The target is a TetR-type helix-turn-helix domain protein from Gammaproteobacteria, and the binder is a 92-residue minibinder.

Target sequence: MTSKLEIRHKQRQDEIINAARRCFRRCGFHAASMSQIASEAQLSVGQIYRYFANKDAIIEEMVRRIIDFRIAQMDIDARTDHFPEVLALRKSLNEDDDALIAGSGCRSHTQPAGYGNA

Starting binder: SGNIIAFVIFPVKNRKQRLKILEGVKEIFEIIPDVKYVYVVKLKDGELGLFFLDSPEVDEEEVEKKLKEAGKEPKEAEVMDYDELKDWLLSQ

Predicted complex (target, then binder):
């Protein structure tokens, strides 16, 4: 059973990965620094190191999540529809794209107004 | 890692899964503009390894090291850009 502390830790990791995604898209992997990623996530440098040892660890986890999500999405769509944790993972991987929220328009939404037609 | 930005290993089951993997690879190329190539490795157990690269030159020793650490053994490998990977993957 996942504790509340583990959920908050996962959410922080998601925020760091999303911040790193923006940094990488803006200036590339090589030019991005841990300091820039921390600033983007509104964290100190010391705080980011509690979650990831270095920039390589961040991008490896990001890549792993992108591929695993696509594979898991297929399995989850076949068995169950729109589990909250799958939705959260999709959102963390598509930070600059609201397609999951705007395009899928389903239950367990936090934004019912505007496109609650599902 | 100099040439290898990241890598992932996964089973390849069917065409729908291959399409989903291509969506993921395209997203990786869009998020990380340094990534230009993929070193595609067919593993002896039937899995596929993708090593995302910033150049067409492969540090094969480093790839073998990462595969060995993952308990995997390569069978065939080839460097591809996105369009080559798309054609190859969908032809499987």
């Amino acid at each position: 059973m996942t504790s509340k502390l583990e959920i908050r830790h996962k959410q922080r990791q998601d925020e760091i990965i999303n911040a790193a995604r923006r940094c990488f898209r803006r200036c590339g992997f090589h030019a991005a620094s841990m300091s820039q990623i921390a600033s983007e996530a509104q964290l100190s440098v010391g705080q980011i190191y509690r979650y990831f040892a270095n920039k390589d660890a961040i991008i490896e986890e990001m890549v792993r999540r992108i591929i695993d999500f696509r594979i898991a999405q297929m399995d989850i769509d076949a068995r169950t529809d729109h589990f909250p944790e799958v939705l959260a993972l999709r959102k963390s991987l598509n930070e600059d794209d609201d397609a999951l929220i705007a395009g899928s328009g389903c239950r367990s939404h936090t934004q019912p107004a505007g496109y609650g037609n599902a | 890692s100099g040439n290898i930005i990241a890598f992932v290993i996964f089973p390849v089951k069917n065409r729908k899964q291959r399409l989903k993997i291509l969506e993921g690879v395209k997203e990786i190329f869009e998020i990380i503009p340094d990534v230009k190539y993929v070193y595609v490795v067919k593993l002896k157990d039937g899995e596929l390894g993708l090593f995302f690269l910033d150049s067409p030159e492969v540090d094969e020793e480093e790839v073998e090291k990462k595969l060995k650490e993952a308990g995997k053994e390569p069978k065939e490998a080839e460097v591809m850009d996105y369009d080559e990977l798309k054609d190859w993957l969908l032809s499987q």

The site is mostly helical. Target I59, V63, I66, I67, I71 and M74 form a hydrophobic strip, bordered by charged residues such as R21, E60 and R70, with the G28–H30 stretch at one end.

All structures and binding changes here are computed, reflecting how a structure prediction model rates each variant's interface, and none is measured. Mutations are always in the binder. Each variant is built on and compared with the reference, the best design so far, which is initially the starting binder.

## Variant 1: positions 10 and 30

The mutations are F to W at position 10 and E to G at position 30. F10, on the first strand, packs against target I67 and I71, while E30, on the first helix, grazes target R25.

Predicted binding is reduced. W10 keeps the same partners, but the binder shifts and its A6 leaves target E60. The larger ring may fit poorly, or glycine may weaken the helix.

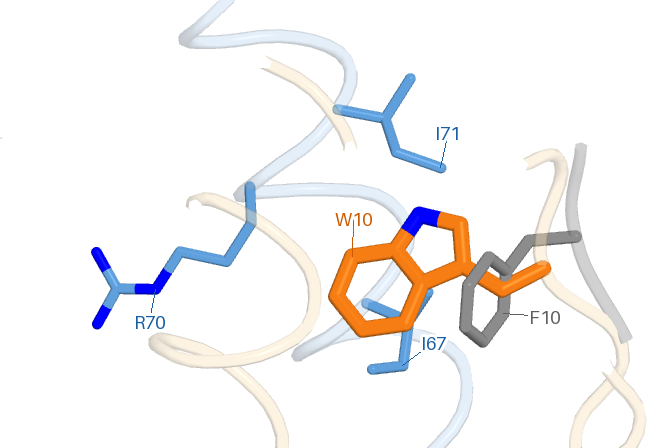
F to W at position 10 beside target I67, R70 and I71, with the old side chain gray, the new one orange and the target blue. Each close-up shows one of several predicted models, with close polar atoms joined by dashes; only those that persist from model to model count as bonds in the text.

## Variant 2: positions 8 and 28

This variant changes V to I at position 8 and I to V at position 28. Strand residue V8 touches target I67, and helix residue I28 rests on target V63, I66 and I67.

The result is a predicted loss. In a shifted pose I8 still meets I67, but V28 no longer does, so the shorter side chain probably underfills the strip.

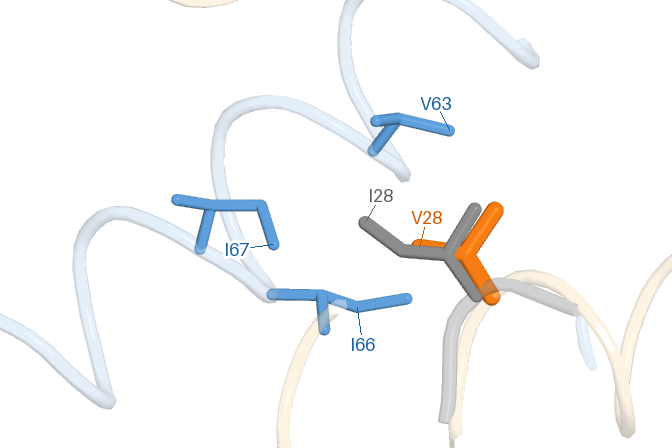
I to V at position 28, with target V63, I66 and I67.

## Variant 3: positions 16 and 34

Here the mutations are K to L at position 16 and D to M at position 34. K16, in the first helix, lies against target M74. Loop residue D34 packs along target G28–H30 and hydrogen-bonds to the backbone of F29 and H30.

The pair is predicted to impair binding. The binder moves, bringing L16 to target D77, A78 and V86, while M34 retains only F29. Methionine cannot replace aspartate's hydrogen bonds, which may explain the loss.

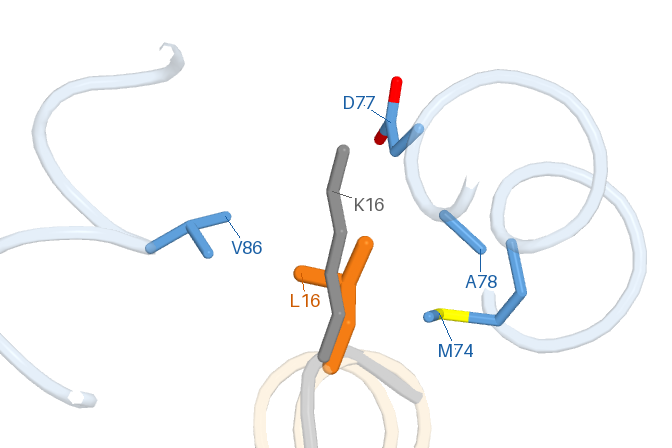
K to L at position 16, with target M74, D77, A78 and V86.

## Variant 4: positions 2 and 8

G to S at position 2 accompanies V to R at position 8. G2, in a loop, brushes target H30, and V8 contacts target I67.

Predicted binding is essentially unchanged, and the reference stays. The pose shifts and S2 has no steady partner. R8 packs against target R64 and I67 and forms a salt bridge with D68, perhaps offset by the cost of immobilizing a flexible side chain.

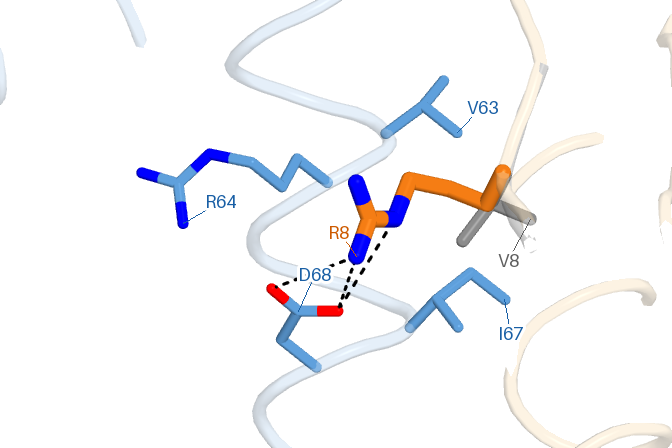
V to R at position 8, with target V63, R64, I67 and D68.

## Variant 5: positions 27 and 49

The mutations are E to D at position 27 and G to A at position 49. Helix residue E27 touches target I66 and forms salt bridges with target R21 and R70. G49, on the third strand, has no stable target contact.

There is a predicted gain, and this variant becomes the reference. The pose adjusts, with D27 keeping I66 and R70 but giving up R21, while A49 stays off the target. The contacts do not explain the gain, though alanine might stabilize the binder's fold.

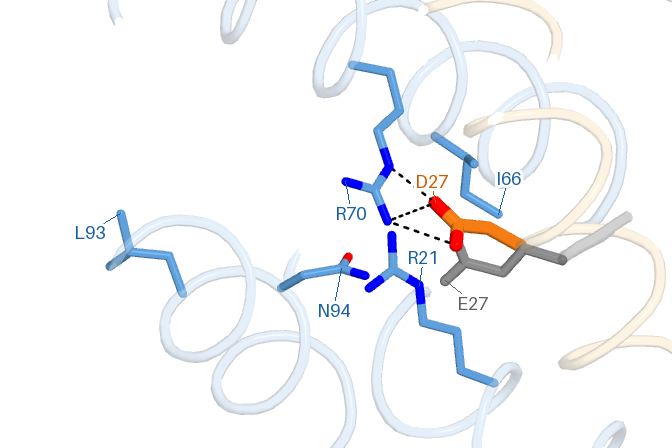
E to D at position 27, with target R21, I66, R70, L93 and N94.

## Variant 6: positions 7 and 22

This variant changes F to H at position 7 and L to V at position 22. Strand residue F7 only skims target E60, and helix residue L22 has no consistent partner.

Predicted binding is improved, so both mutations pass into the new reference. H7 hydrogen-bonds to E60 through both backbone and side chain, and binder F10 regains a contact with target I67 that variant 5 had dropped. V22 remains out of contact. A polar ring plausibly suits the carboxylate better than phenylalanine does, though neither mutation is tested alone.

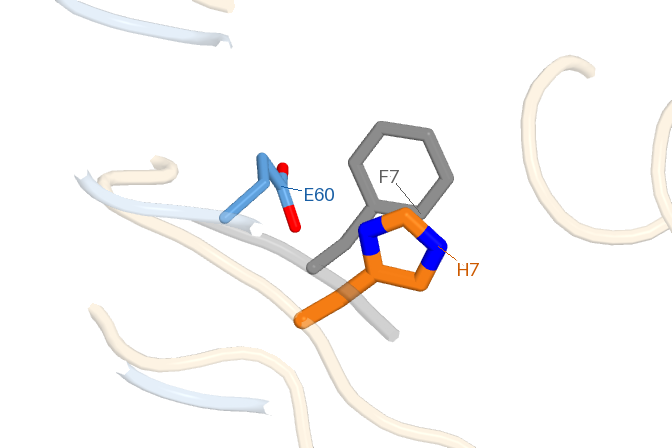
F to H at position 7, with target E60.

## Variant 7: positions 21 and 52

I to F at position 21 is paired with F to W at position 52. In the reference, helix residue I21 contacts target I71 and strand residue F52 contacts target V63.

These mutations are predicted to impair binding. F21 switches to target I67, and W52 is left grazing V63. The larger side chains seem to fit the strip less well.

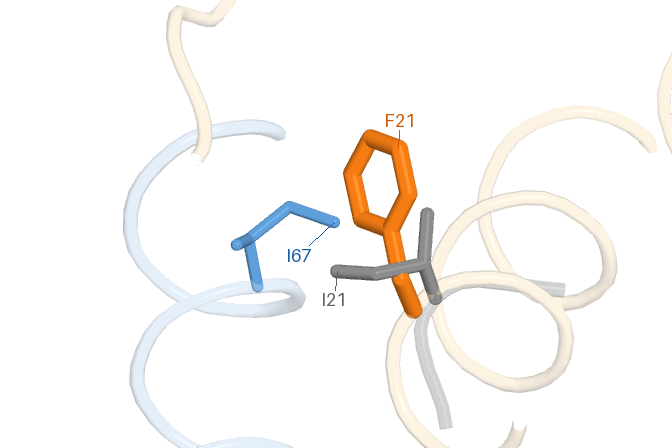
I to F at position 21, with target I67.

## Variant 8: positions 6 and 25

The mutations are A to I at position 6 and V to A at position 25. Strand residue A6 sits against target I59, E60 and V63, while helix residue V25 lightly touches target I67.

The predicted loss is large. A25 still brushes I67, but I6 loses V63, the pose moves, and binder H7's hydrogen bonds to E60 disappear. Isoleucine probably pushes the strand away from a surface that alanine fits closely.

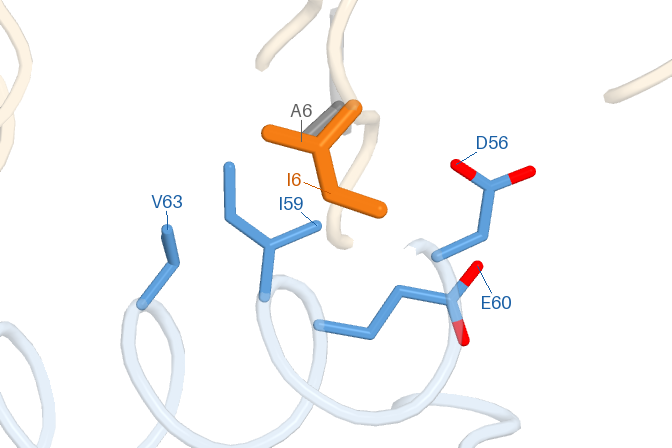
A to I at position 6, with target D56, I59, E60 and V63.

## Variant 9: positions 8 and 32

V to R at position 8 returns, alongside I to V at position 32. V8 now contacts target V63 and I67, and loop residue I32 contacts target I59.

Predicted binding holds about level, and neither mutation is kept. V32 touches target F24 and I59. R8 again pairs with target D68, but binder K20 loses its salt bridge to target D77, so the changes may cancel.

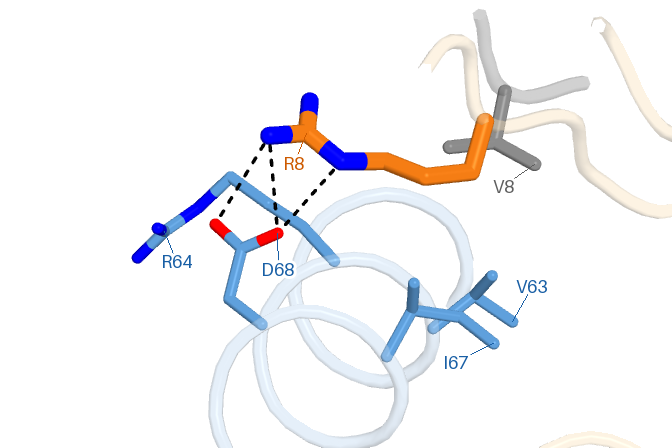
V to R at position 8, with target V63, R64, I67 and D68.

## Variant 10: positions 10 and 34

This variant changes F to Y at position 10 and D to S at position 34. F10 lies on target I67 and I71, while D34 lines target G28–H30 and hydrogen-bonds to the F29 backbone.

Predicted binding is sharply reduced. Y10 adds a hydrogen bond to target D68, but S34 scarcely reaches F29, and the binder's K20 separates from target D77. As in variant 3, losing the aspartate's hold is a likely contributor.

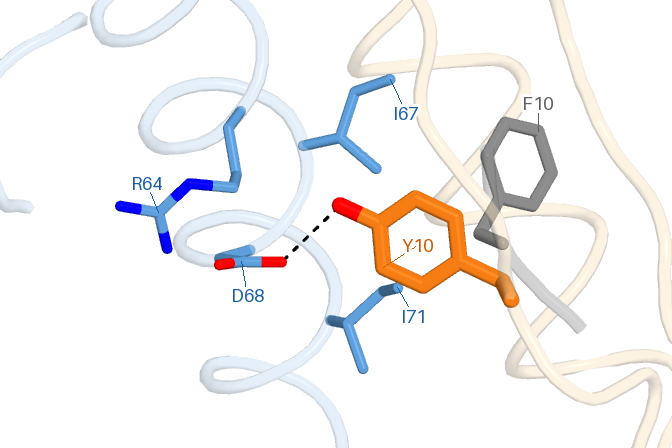
F to Y at position 10, with target R64, I67, D68 and I71.

## Variant 11: positions 32 and 33

Two loop neighbors change, I to F at position 32 and P to V at position 33. I32 meets target I59, and P33 meets target G28.

A predicted loss follows. F32 spreads over target F24, F29, I59, M62 and V63, yet V33 loses contact and binder D34 loses its hydrogen bond to F29. The loop's shape may matter more than extra hydrophobic packing.

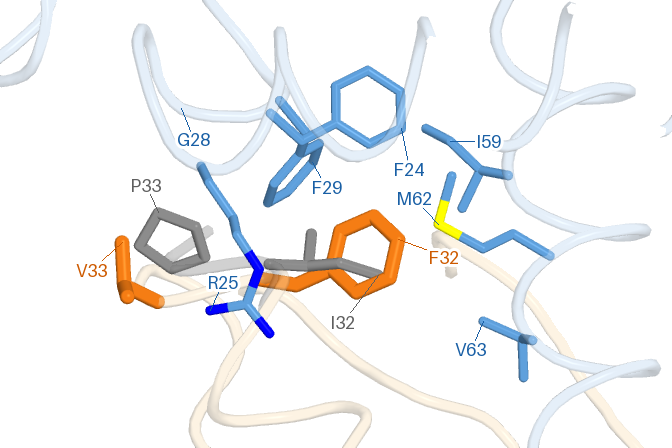
I to F at position 32 and P to V at position 33, with target F24, G28, F29 and I59 among the residues drawn.

## Variant 12: positions 24 and 31

The mutations, both in the first helix, are G to I at position 24 and I to Y at position 31. G24 skims target I66, I67 and R70, and I31 packs against target R21.

They are predicted to impair binding severely. I24 presses on I67 and R70, and Y31 adds target M62 and I66, but binder I5 and A6 come away from target I59. The added bulk probably levers the binder out of position.

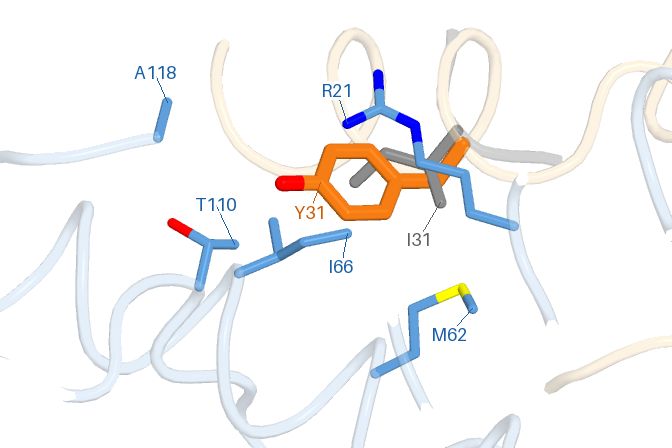
I to Y at position 31, with target R21, M62, I66, T110 and A118.

## Variant 13: positions 23 and 28

E to K at position 23 comes with I to H at position 28. Helix residue E23 forms a salt bridge with target R70, and I28 covers target V63, I66 and I67.

Predicted binding is greatly reduced, and the binder cannot be placed reliably. Lysine could repel R70, and histidine would bring polarity to the hydrophobic strip.

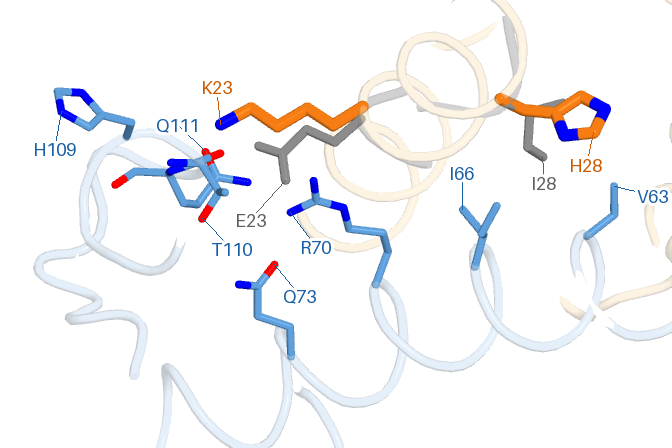
E to K at position 23 and I to H at position 28, overlaid on the earlier pose near target V63, I66 and R70.

## Variant 14: positions 24 and 32

This variant changes G to A at position 24 and I to V at position 32. G24 lightly contacts target I66, I67 and R70, and I32 touches target I59.

Predicted binding barely moves, leaving the reference in place. A24 packs against the residues glycine only brushed, and V32 keeps I59. There appears to be room for a methyl group at position 24.

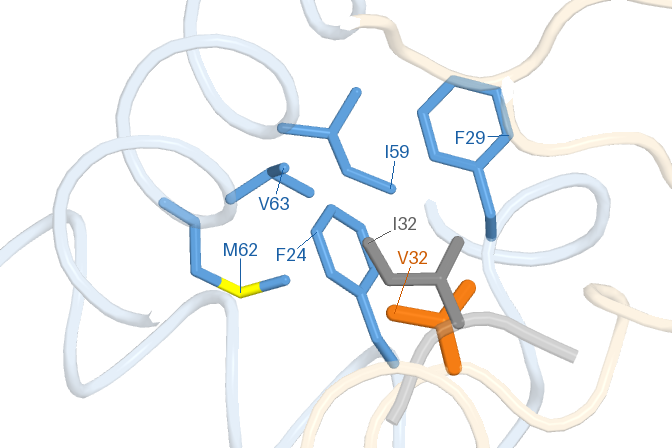
I to V at position 32, with target F24, F29, I59, M62 and V63.

## Variant 15: positions 8 and 20

The mutations are V to Y at position 8 and K to V at position 20. V8 contacts target V63 and I67. Helix residue K20 lies along target R70 and M74, hydrogen-bonds to Q73 and forms a salt bridge with D77.

The outcome is a predicted loss. In a shifted pose, Y8 hydrogen-bonds to target D68, while V20 packs on R70, I71 and M74. Valine cannot make lysine's polar contacts, a plausible cause.

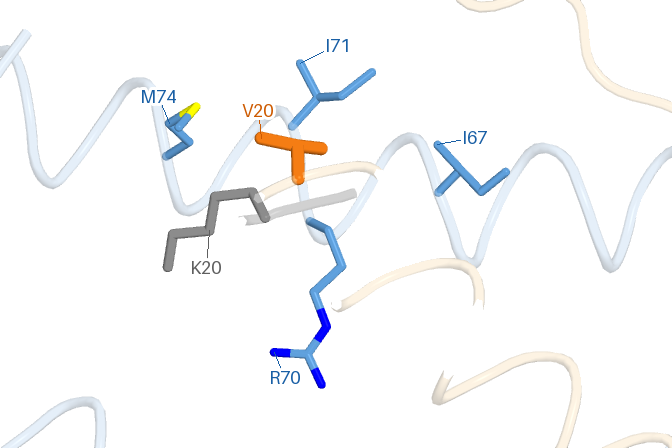
K to V at position 20, with target I67, R70, I71 and M74.

## Variant 16: positions 5 and 28

I to K at position 5 is combined with I to Y at position 28. Strand residue I5 packs against target F29 and I59, and I28 against target V63, I66 and I67.

Predicted binding is much reduced, with no dependable pose. Burying a charge at position 5 or crowding position 28 could each be responsible.

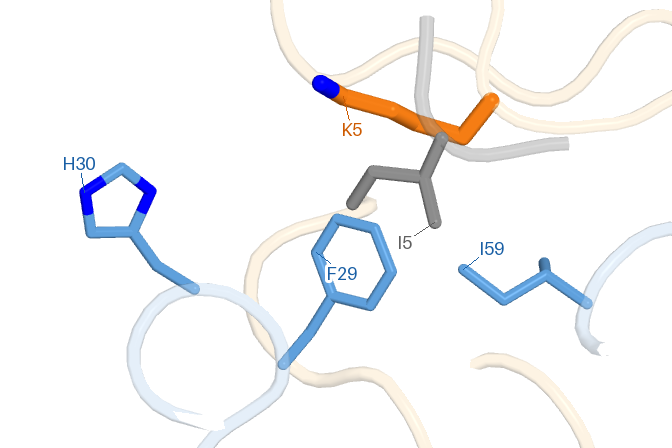
I to K at position 5, with target F29, H30 and I59.

## Variant 17: positions 23 and 24

This variant changes E to Q at position 23 and G to Q at position 24. E23 pairs with target R70, and G24 skims target I66, I67 and R70.

There is a large predicted loss. Q24 packs on I67 and R70, but Q23 has no steady partner, and the shift pulls binder K20 off target R70 and D77. Lost charge pairing and crowding probably both contribute.

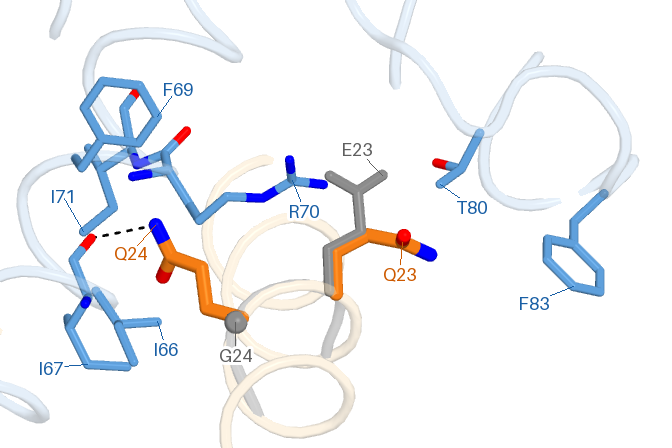
E to Q at position 23 and G to Q at position 24, with target I66, I67 and R70 among the residues drawn.

## What the predictions favor

The best design is variant 6, which carries F to H at position 7, L to V at position 22, E to D at position 27 and G to A at position 49. Its interface is confidently modelled, and its predicted binding is greatly improved over the start.

Final binder: SGNIIAHVIFPVKNRKQRLKIVEGVKDIFEIIPDVKYVYVVKLKDGELALFFLDSPEVDEEEVEKKLKEAGKEPKEAEVMDYDELKDWLLSQ

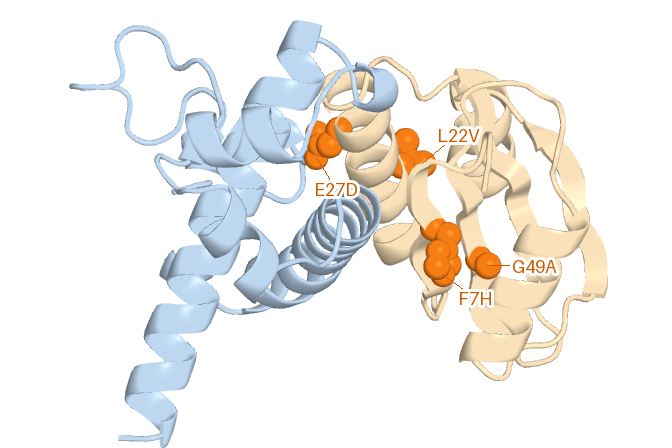
The final complex, with the target pale blue, the binder pale orange and the side chains that differ from the start as orange spheres.

Because mutations come in pairs, preferences at single positions are inferences. The predictions favor closely fitted hydrophobic side chains along the target's I59–I71 strip: binder I5, F10, I21, I28 and F52. Binder positions 6 and 24 lie tight against the target and favor small residues, with alanine at 6 and glycine or alanine at 24. Position 8 tolerates arginine and position 32 valine, without predicted gain.

Around the strip, the predictions favor matched polar partners: binder H7 for target E60, K20 for target Q73 and D77, and acids at 23 and 27 for target R70. Binder P33 and D34 hold the target's G28–H30 stretch. They disfavor bulk at the tight positions, charged or polar groups on the strip, and exchanging these polar anchors for more hydrophobic contact.